Researcher: The target is a putative hydrolase oxidase from Gammaproteobacteria.

Target sequence: MNNLLLEKIINKKLKNKHTLHDYIPNGLQVEGCSEIYNIVTGVTACRKLLKKSLDYQAHAIIVHHGYFWKNENPKIIGMKRNRLKILLTNDINLYSWHLPLDIHPELGNNVLLGNALNISIQGYITPLVLWGYFKKKIIS

Starting binder: GRPRVLLRSDAPPPLTDDITPEDARAAAQVAAFSPDGRPALTPAERRAIADKLYDIYVNNIRLVRLR

Co-folded model of the target and the binder:
């Protein structure tokens, strides 16, 4: 699959009616090879995920927590340098969707996290904040 | 009544390559309040939530192959 087409498909899928100011550039953050076959998905593009992506010979990485956060130091040094070096030298595409992925009513990270934490979801206070009750105590 | 739980995950992730359970918890904000508005999570409950979030954030890595 073409890397720019993949971005368009996911953008169309995550399109929602709420226009939210995000803290990252959503979509394709680091361009790699044009043809994608192996995709690694995860929550955060940390060292462990990048190493796994090399082991899987990934053409693309799709995460919730990517790079280039608002107010981040723009200098490409230290951890940022090491992460970008891995992606660029291995021709790996990095995609990230932050708030669009959080608020999606079926695929949303907040809904999935609520379920994983055994929260009985009762509703939303804002598009970004859900509320409910613990189904049972976290620690007995 | 029962404590109400609030959940959001719009906080930016920590600026470190080695995510700790505390870092994972900071990336997904969870709070609980009693009916009188007081915080309802004990330190042990906060640690248990952090451990579960750490597992979700670090170990949820999947390979998808297109045909």
């Amino acid at each position: 699959m073409n890397n720019l087409l993949l971005e368009k498909i996911i953008n169309k899928k995550l399109k929602n009616k709420h226009t939210l100011h995000d803290y990252i550039p959503n979509g394709l953050q680091v361009e790699g090879c044009s043809e994608i076959y192996n995709i690694v998905t995860g929550v955060t593009a940390c060292r462990k995920l990048l190493k796994k992506s090399l082991d899987y010979q990934a053409h693309a990485i799709i995460v919730h927590h990517g790079y280039f956060w608002k107010n981040e130091n723009p200098k490409i040094i230290g951890m940022k340098r090491n992460r970008l070096k891995i992606l660029l030298t291995n021709d790996i595409n990095l995609y990230s969707w932050h708030l669009p992925l959080d608020i999606h009513p079926e695929l949303g990270n907040n809904v999935l996290l609520g379920n994983a934490l055994n929260i009985s979801i009762q509703g939303y206070i804002t598009p970004l904040v859900l509320w409910g009750y613990f189904k049972k105590k976290i620690i007995s | 009544g029962r404590p109400r739980v609030l959940l959001r995950s719009d906080a930016p992730p920590p600026l470190t390559d080695d995510i700790t359970p505390e870092d994972a918890r900071a990336a997904a904000q969870v709070a609980a309040f009693s009916p009188d508005g007081r915080p309802a999570l004990t330190p042990a409950e906060r640690r248990a939530i952090a451990d579960k979030l750490y597992d979700i954030y670090v170990n949820n890595i999947r390979l998808v192959r297109l045909r």

Modeller: Every structure and binding outcome here is predicted from a modelled interface, not measured.

Researcher: What happens with binder substitutions P to R at position 12, P to V at 39, Y to L at 57 and R to V at 62?

Modeller: They are predicted to weaken binding. Originally, binder P12 rests against target W69, and binder Y57 against target V43 and H65. The mutant cannot be placed reliably, so the cause is unclear.

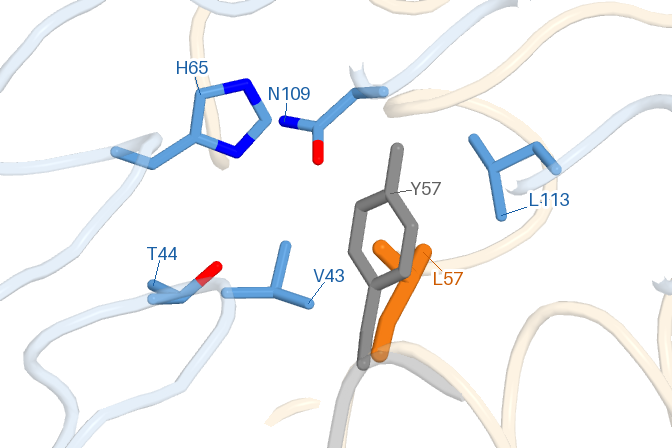
Y to L at binder position 57, with the old side chain gray, the new orange, and target residues including V43 and H65 blue. Only one of the repeated predictions is pictured each time, with dashes for its possible hydrogen bonds; the description keeps to bonds found in a majority of the models.

Researcher: And R to M at position 8 with V to I at 64?

Modeller: The modelled interaction gets weaker. Binder R8 normally touches target V129, while binder V64 pairs backbones with target I39. An uncertain pose leaves both substitutions suspect.

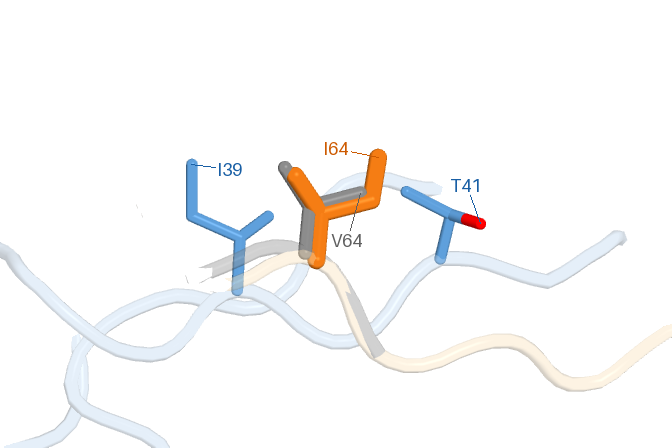
V to I at position 64, with target I39 and T41.

Researcher: What about A to M at position 27?

Modeller: It is predicted to be advantageous and becomes the baseline. Alanine in this helix hardly reaches target H65. The longer methionine packs against it, which probably explains the gain.

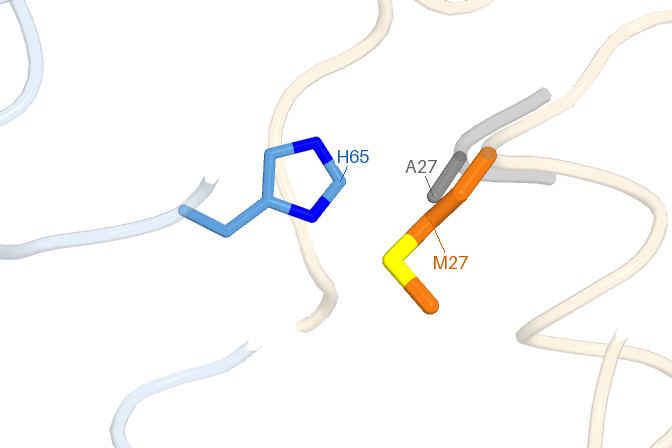
A to M at position 27, with target H65.

Researcher: L to F at position 6?

Modeller: That is predicted to be tolerated, without gain, so the baseline stays. Both hydrophobic side chains reach from the binder's first strand to target I125 and W131, although phenylalanine loses target V129.

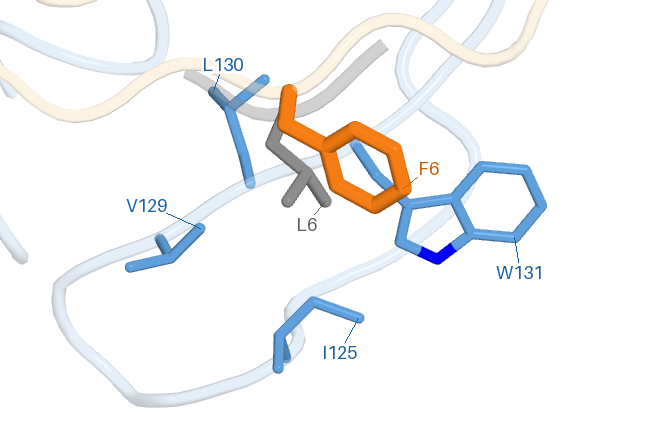
L to F at position 6, with target I125, V129 and W131.

Researcher: S to G at position 9?

Modeller: Predicted binding is about unchanged, and serine stays. Glycine gives up side-chain hydrogen bonds to target D102, N109 and N110. Its backbone still bonds to target N110 and adds H64, perhaps compensating.

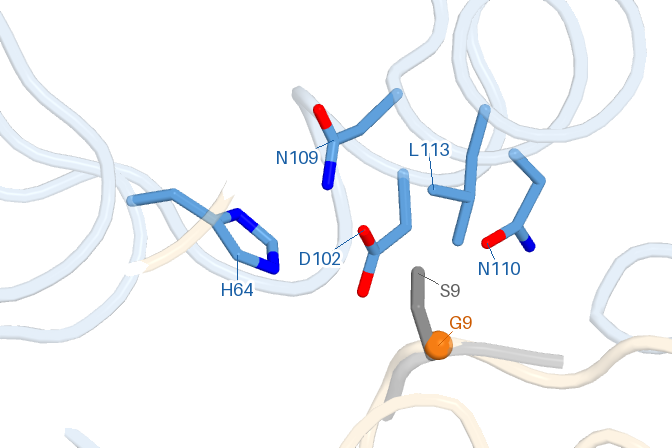
S to G at position 9, with target H64, D102, N109 and N110.

Researcher: D to L at position 10?

Modeller: This is predicted to be damaging. The loop loses its backbone hydrogen bond to target H98, and leucine only grazes target H65. Binder S9 also loses bonds to target D102 and N110, suggesting the disturbance spreads along the loop.

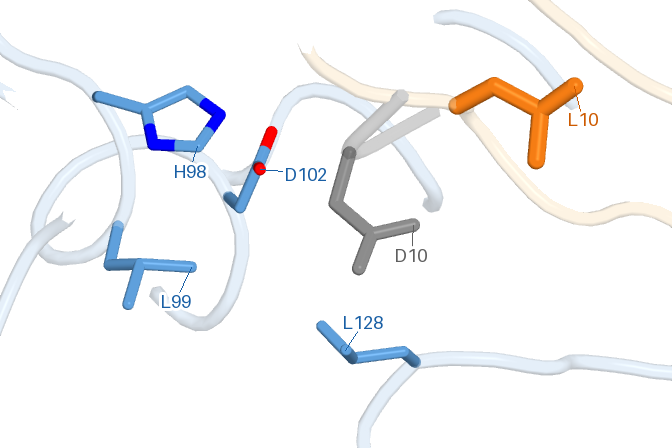
D to L at position 10, with target H98 and D102.

Researcher: I to L at position 61 with L to I at 66?

Modeller: The mutant is inferior by the score. In the baseline, binder I61 lies against target K48, L49 and K52, and binder L66 against target M1, I36, Y37 and I39. Side-chain branching may matter, but no dependable pose shows how.

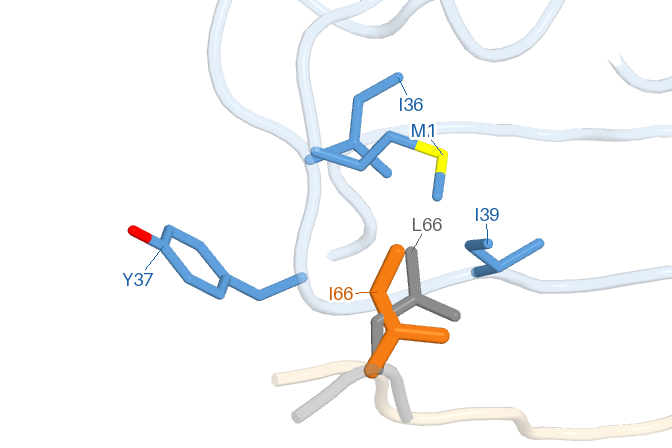
L to I at position 66, with target M1, I36, Y37 and I39.

Researcher: How do V to Y at position 5 and Y to N at 57 fare?

Modeller: The modelled interaction gets much weaker. Tyrosine may crowd the spot where binder V5 meets target I119, Y133 and F134, while asparagine may forfeit packing against target V43, H65 and L113. Both ideas are tentative because the mutant's placement is uncertain.

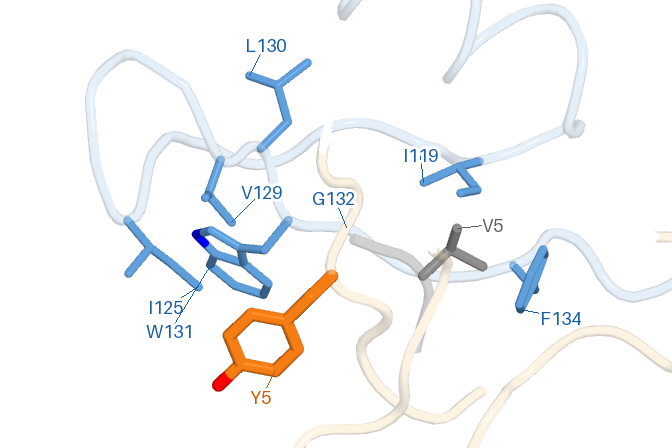
V to Y at position 5, with target I119, G132 and F134.

Researcher: R to E at position 8 with L to M at 53?

Modeller: The pair is predicted to be severely damaging. It reverses a charge beside target V129 and reshapes a hydrophobic contact with target L117. Without a trustworthy structure, the mechanism stays open.

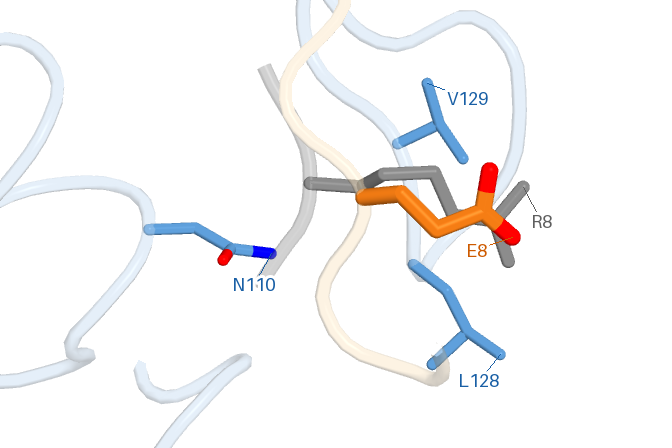
R to E at position 8, with target L128 and V129.

Researcher: Consider L to F at position 6, S to T at 9, P to R at 12 and A to V at 32.

Modeller: Together they are predicted to strengthen binding, and all enter the baseline. Threonine retains a hydroxyl bonded to target D102 and N110 while adding packing. Arginine keeps contact with target W69 and hydrogen-bonds to the backbone of target K70. Valine packs against target F134, which alanine only brushed. Binder F6 was neutral alone, and no single substitution can take the credit.

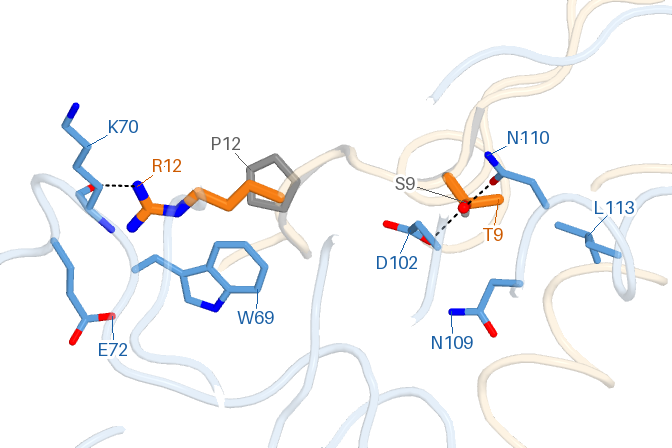
S to T at position 9 and P to R at 12, with target W69, K70, D102 and N110.

Researcher: L to D at position 7, D to L at 17, I to V at 61 and V to H at 64?

Modeller: This mutant is far inferior by the score. Its pose is unresolved, but plausible costs include putting charge against hydrophobic target L113 and L130, and removing binder D17's salt bridge to target R83.

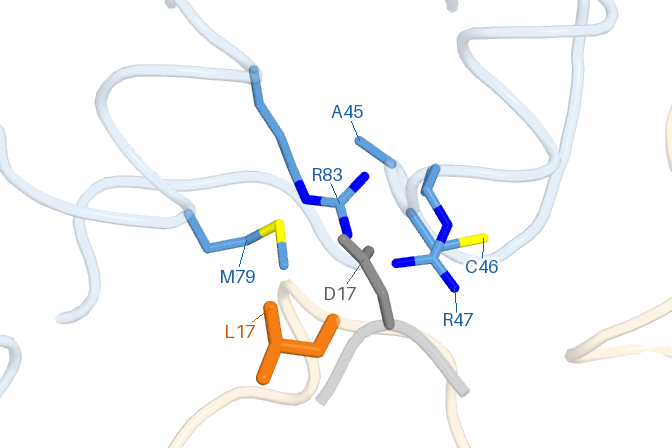
D to L at position 17, with target R47, M79 and R83.

Researcher: K to R at position 52 with L to I at 53?

Modeller: The modelled interaction gets stronger, and both carry forward. Both helix positions still touch target L117, though isoleucine loses target L113. Elsewhere, binder L7 gains packing with target N110, and binder Y57 trades contact with target H65 for a hydrogen bond to target N109. The benefit may be indirect.

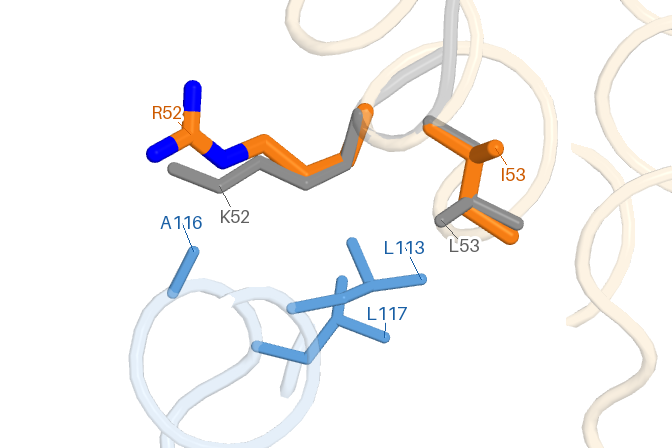
K to R at position 52 and L to I at 53, with target L113 and L117.

Researcher: L to D at position 15?

Modeller: It is predicted to be neutral, leaving the baseline unchanged. Either loop residue only skims target M79, which may explain the indifference.

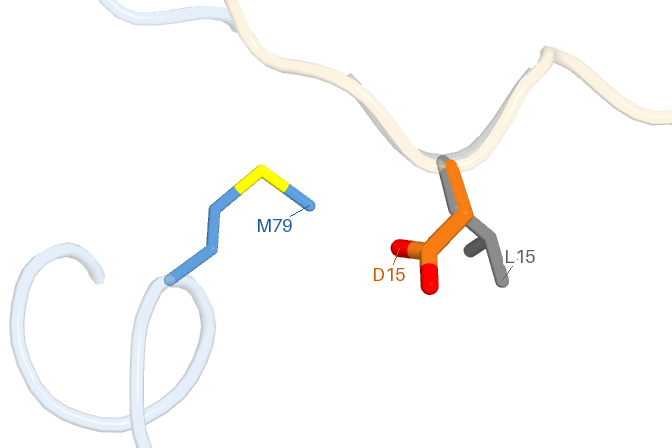
L to D at position 15, with target M79.

Researcher: I to L at position 49?

Modeller: That is predicted to weaken binding. Packing shifts from target I138 to L117, suggesting that isoleucine's shape suits this helix position better.

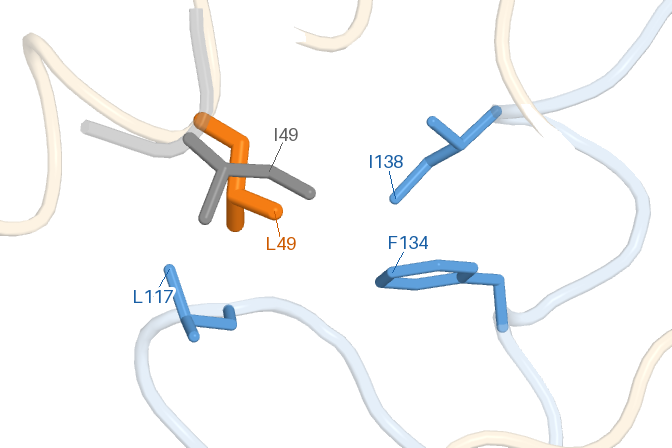
I to L at position 49, with target L117, F134 and I138.

Researcher: What about L to D at position 15 together with E to A at 22?

Modeller: This mutant is superior by the score and becomes the baseline. Binder D15 alone was neutral, pointing to A22 or the combination. Position 22 has no stable target contact either way, so direct contacts do not explain the gain. Elsewhere, binder L41 and I49 gain target F134, while binder I56 and Y57 lose target L113.

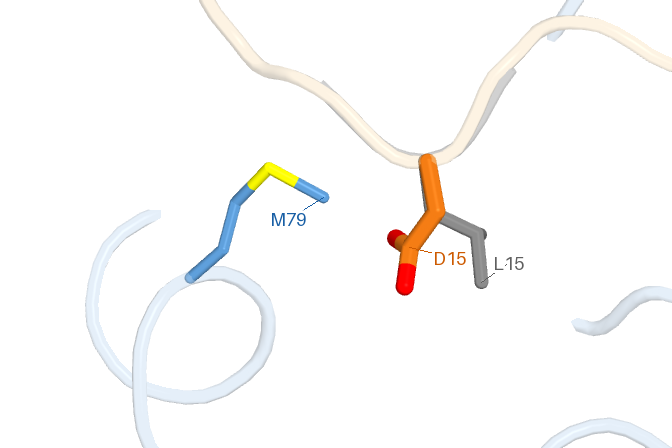
L to D at position 15, with target M79.

Researcher: I to L at position 49 with Y to L at 54?

Modeller: They are predicted to weaken binding greatly. Binder L49 keeps target L117 but loses F134 and I138, consistent with its earlier cost. Position 54 makes no lasting target contact, so any added harm might come through the binder's own fold.

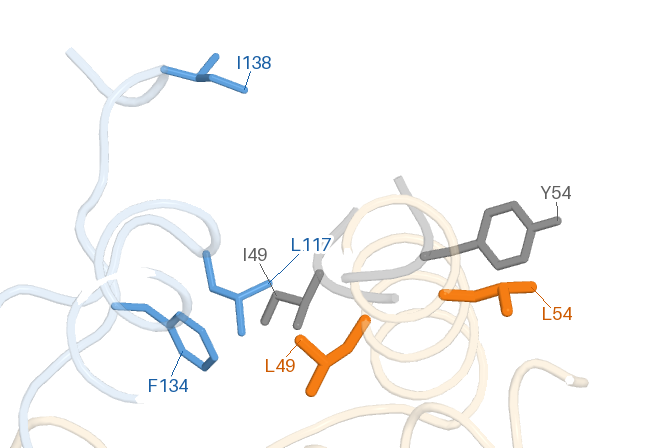
I to L at position 49 and Y to L at 54, with target L117, F134 and I138.

Researcher: T to E at position 9, E to D at 45, V to I at 64 and L to R at 66?

Modeller: The combination is predicted to be highly damaging. Binder E9 bonds to target H64 and H65 but brings negative charge near target D102. Binder R66 loses hydrophobic packing with target M1, I36 and I39. Either could hurt, although backbone pairing survives at binder positions 64 and 66.

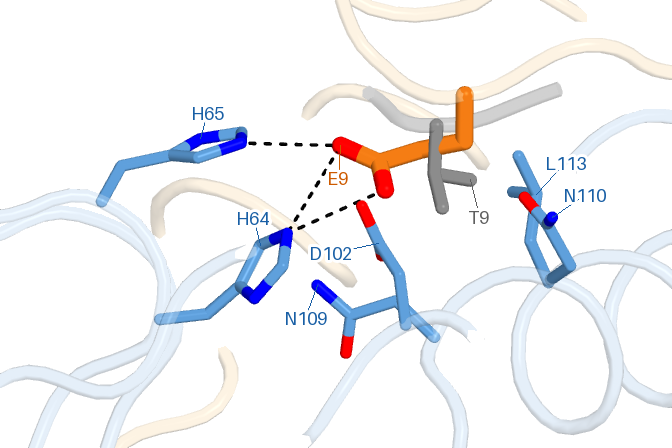
T to E at position 9, with target H64, H65 and D102.

Researcher: L to Y at position 7, R to S at 8, D to E at 17 and L to H at 41?

Modeller: The modelled interaction gets far weaker. Binder E17 keeps its charge yet loses the salt bridge to target R83, suggesting that length matters. Binder H41 loses target F134. Binder Y7 and S8 add hydrogen bonds to the target backbone, so new bonds alone do not ensure improvement. The individual effects remain unseparated.

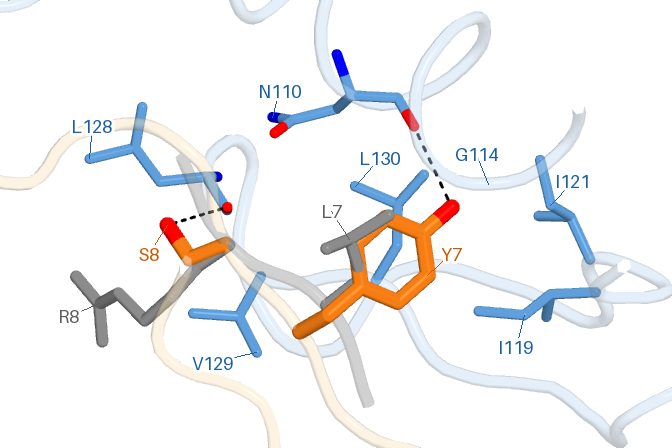
L to Y at position 7 and R to S at 8, with target N110, L128, V129 and L130.

Researcher: Which design is best overall?

Modeller: The one carrying F6, T9, R12, D15, A22, M27, V32, R52 and I53 is far superior to the start by the score, with a confidently predicted interface.

Its sequence: GRPRVFLRTDARPPDTDDITPADARAMAQVAVFSPDGRPALTPAERRAIADRIYDIYVNNIRLVRLR

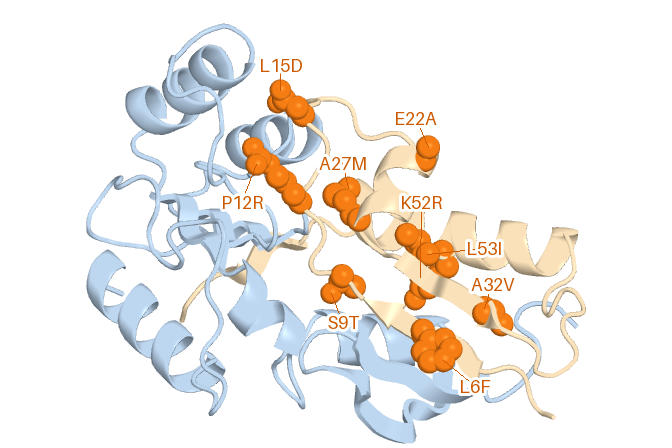
The final complex, with the target pale blue, the binder pale orange and substituted side chains as orange spheres.

Researcher: What does this target want from a binder?

Modeller: The predictions favor two stretches of backbone pairing: binder V5 and L7 with target G132 and L130, and binder R62, V64 and L66 with target T41, I39 and Y37. They favor hydrophobic side chains at binder positions 5, 6, 7, 61 and 66, and at 32, 41, 49 and 53 around target F134 and L117. Methionine at 27 reaches target H65.

In the binder's loop, they favor a small uncharged residue at 9, aspartate at 10, and aspartate at 17 facing target R83. Arginine at 12 fits beside target W69, though its individual value is unknown.

They disfavor leucine at binder positions 10 and 49. Less certainly, since these changes came in combinations, they argue against acidic residues at 7, 8 or 9, bulky rings at 5 or 7, charge at 66, and replacing binder Y57.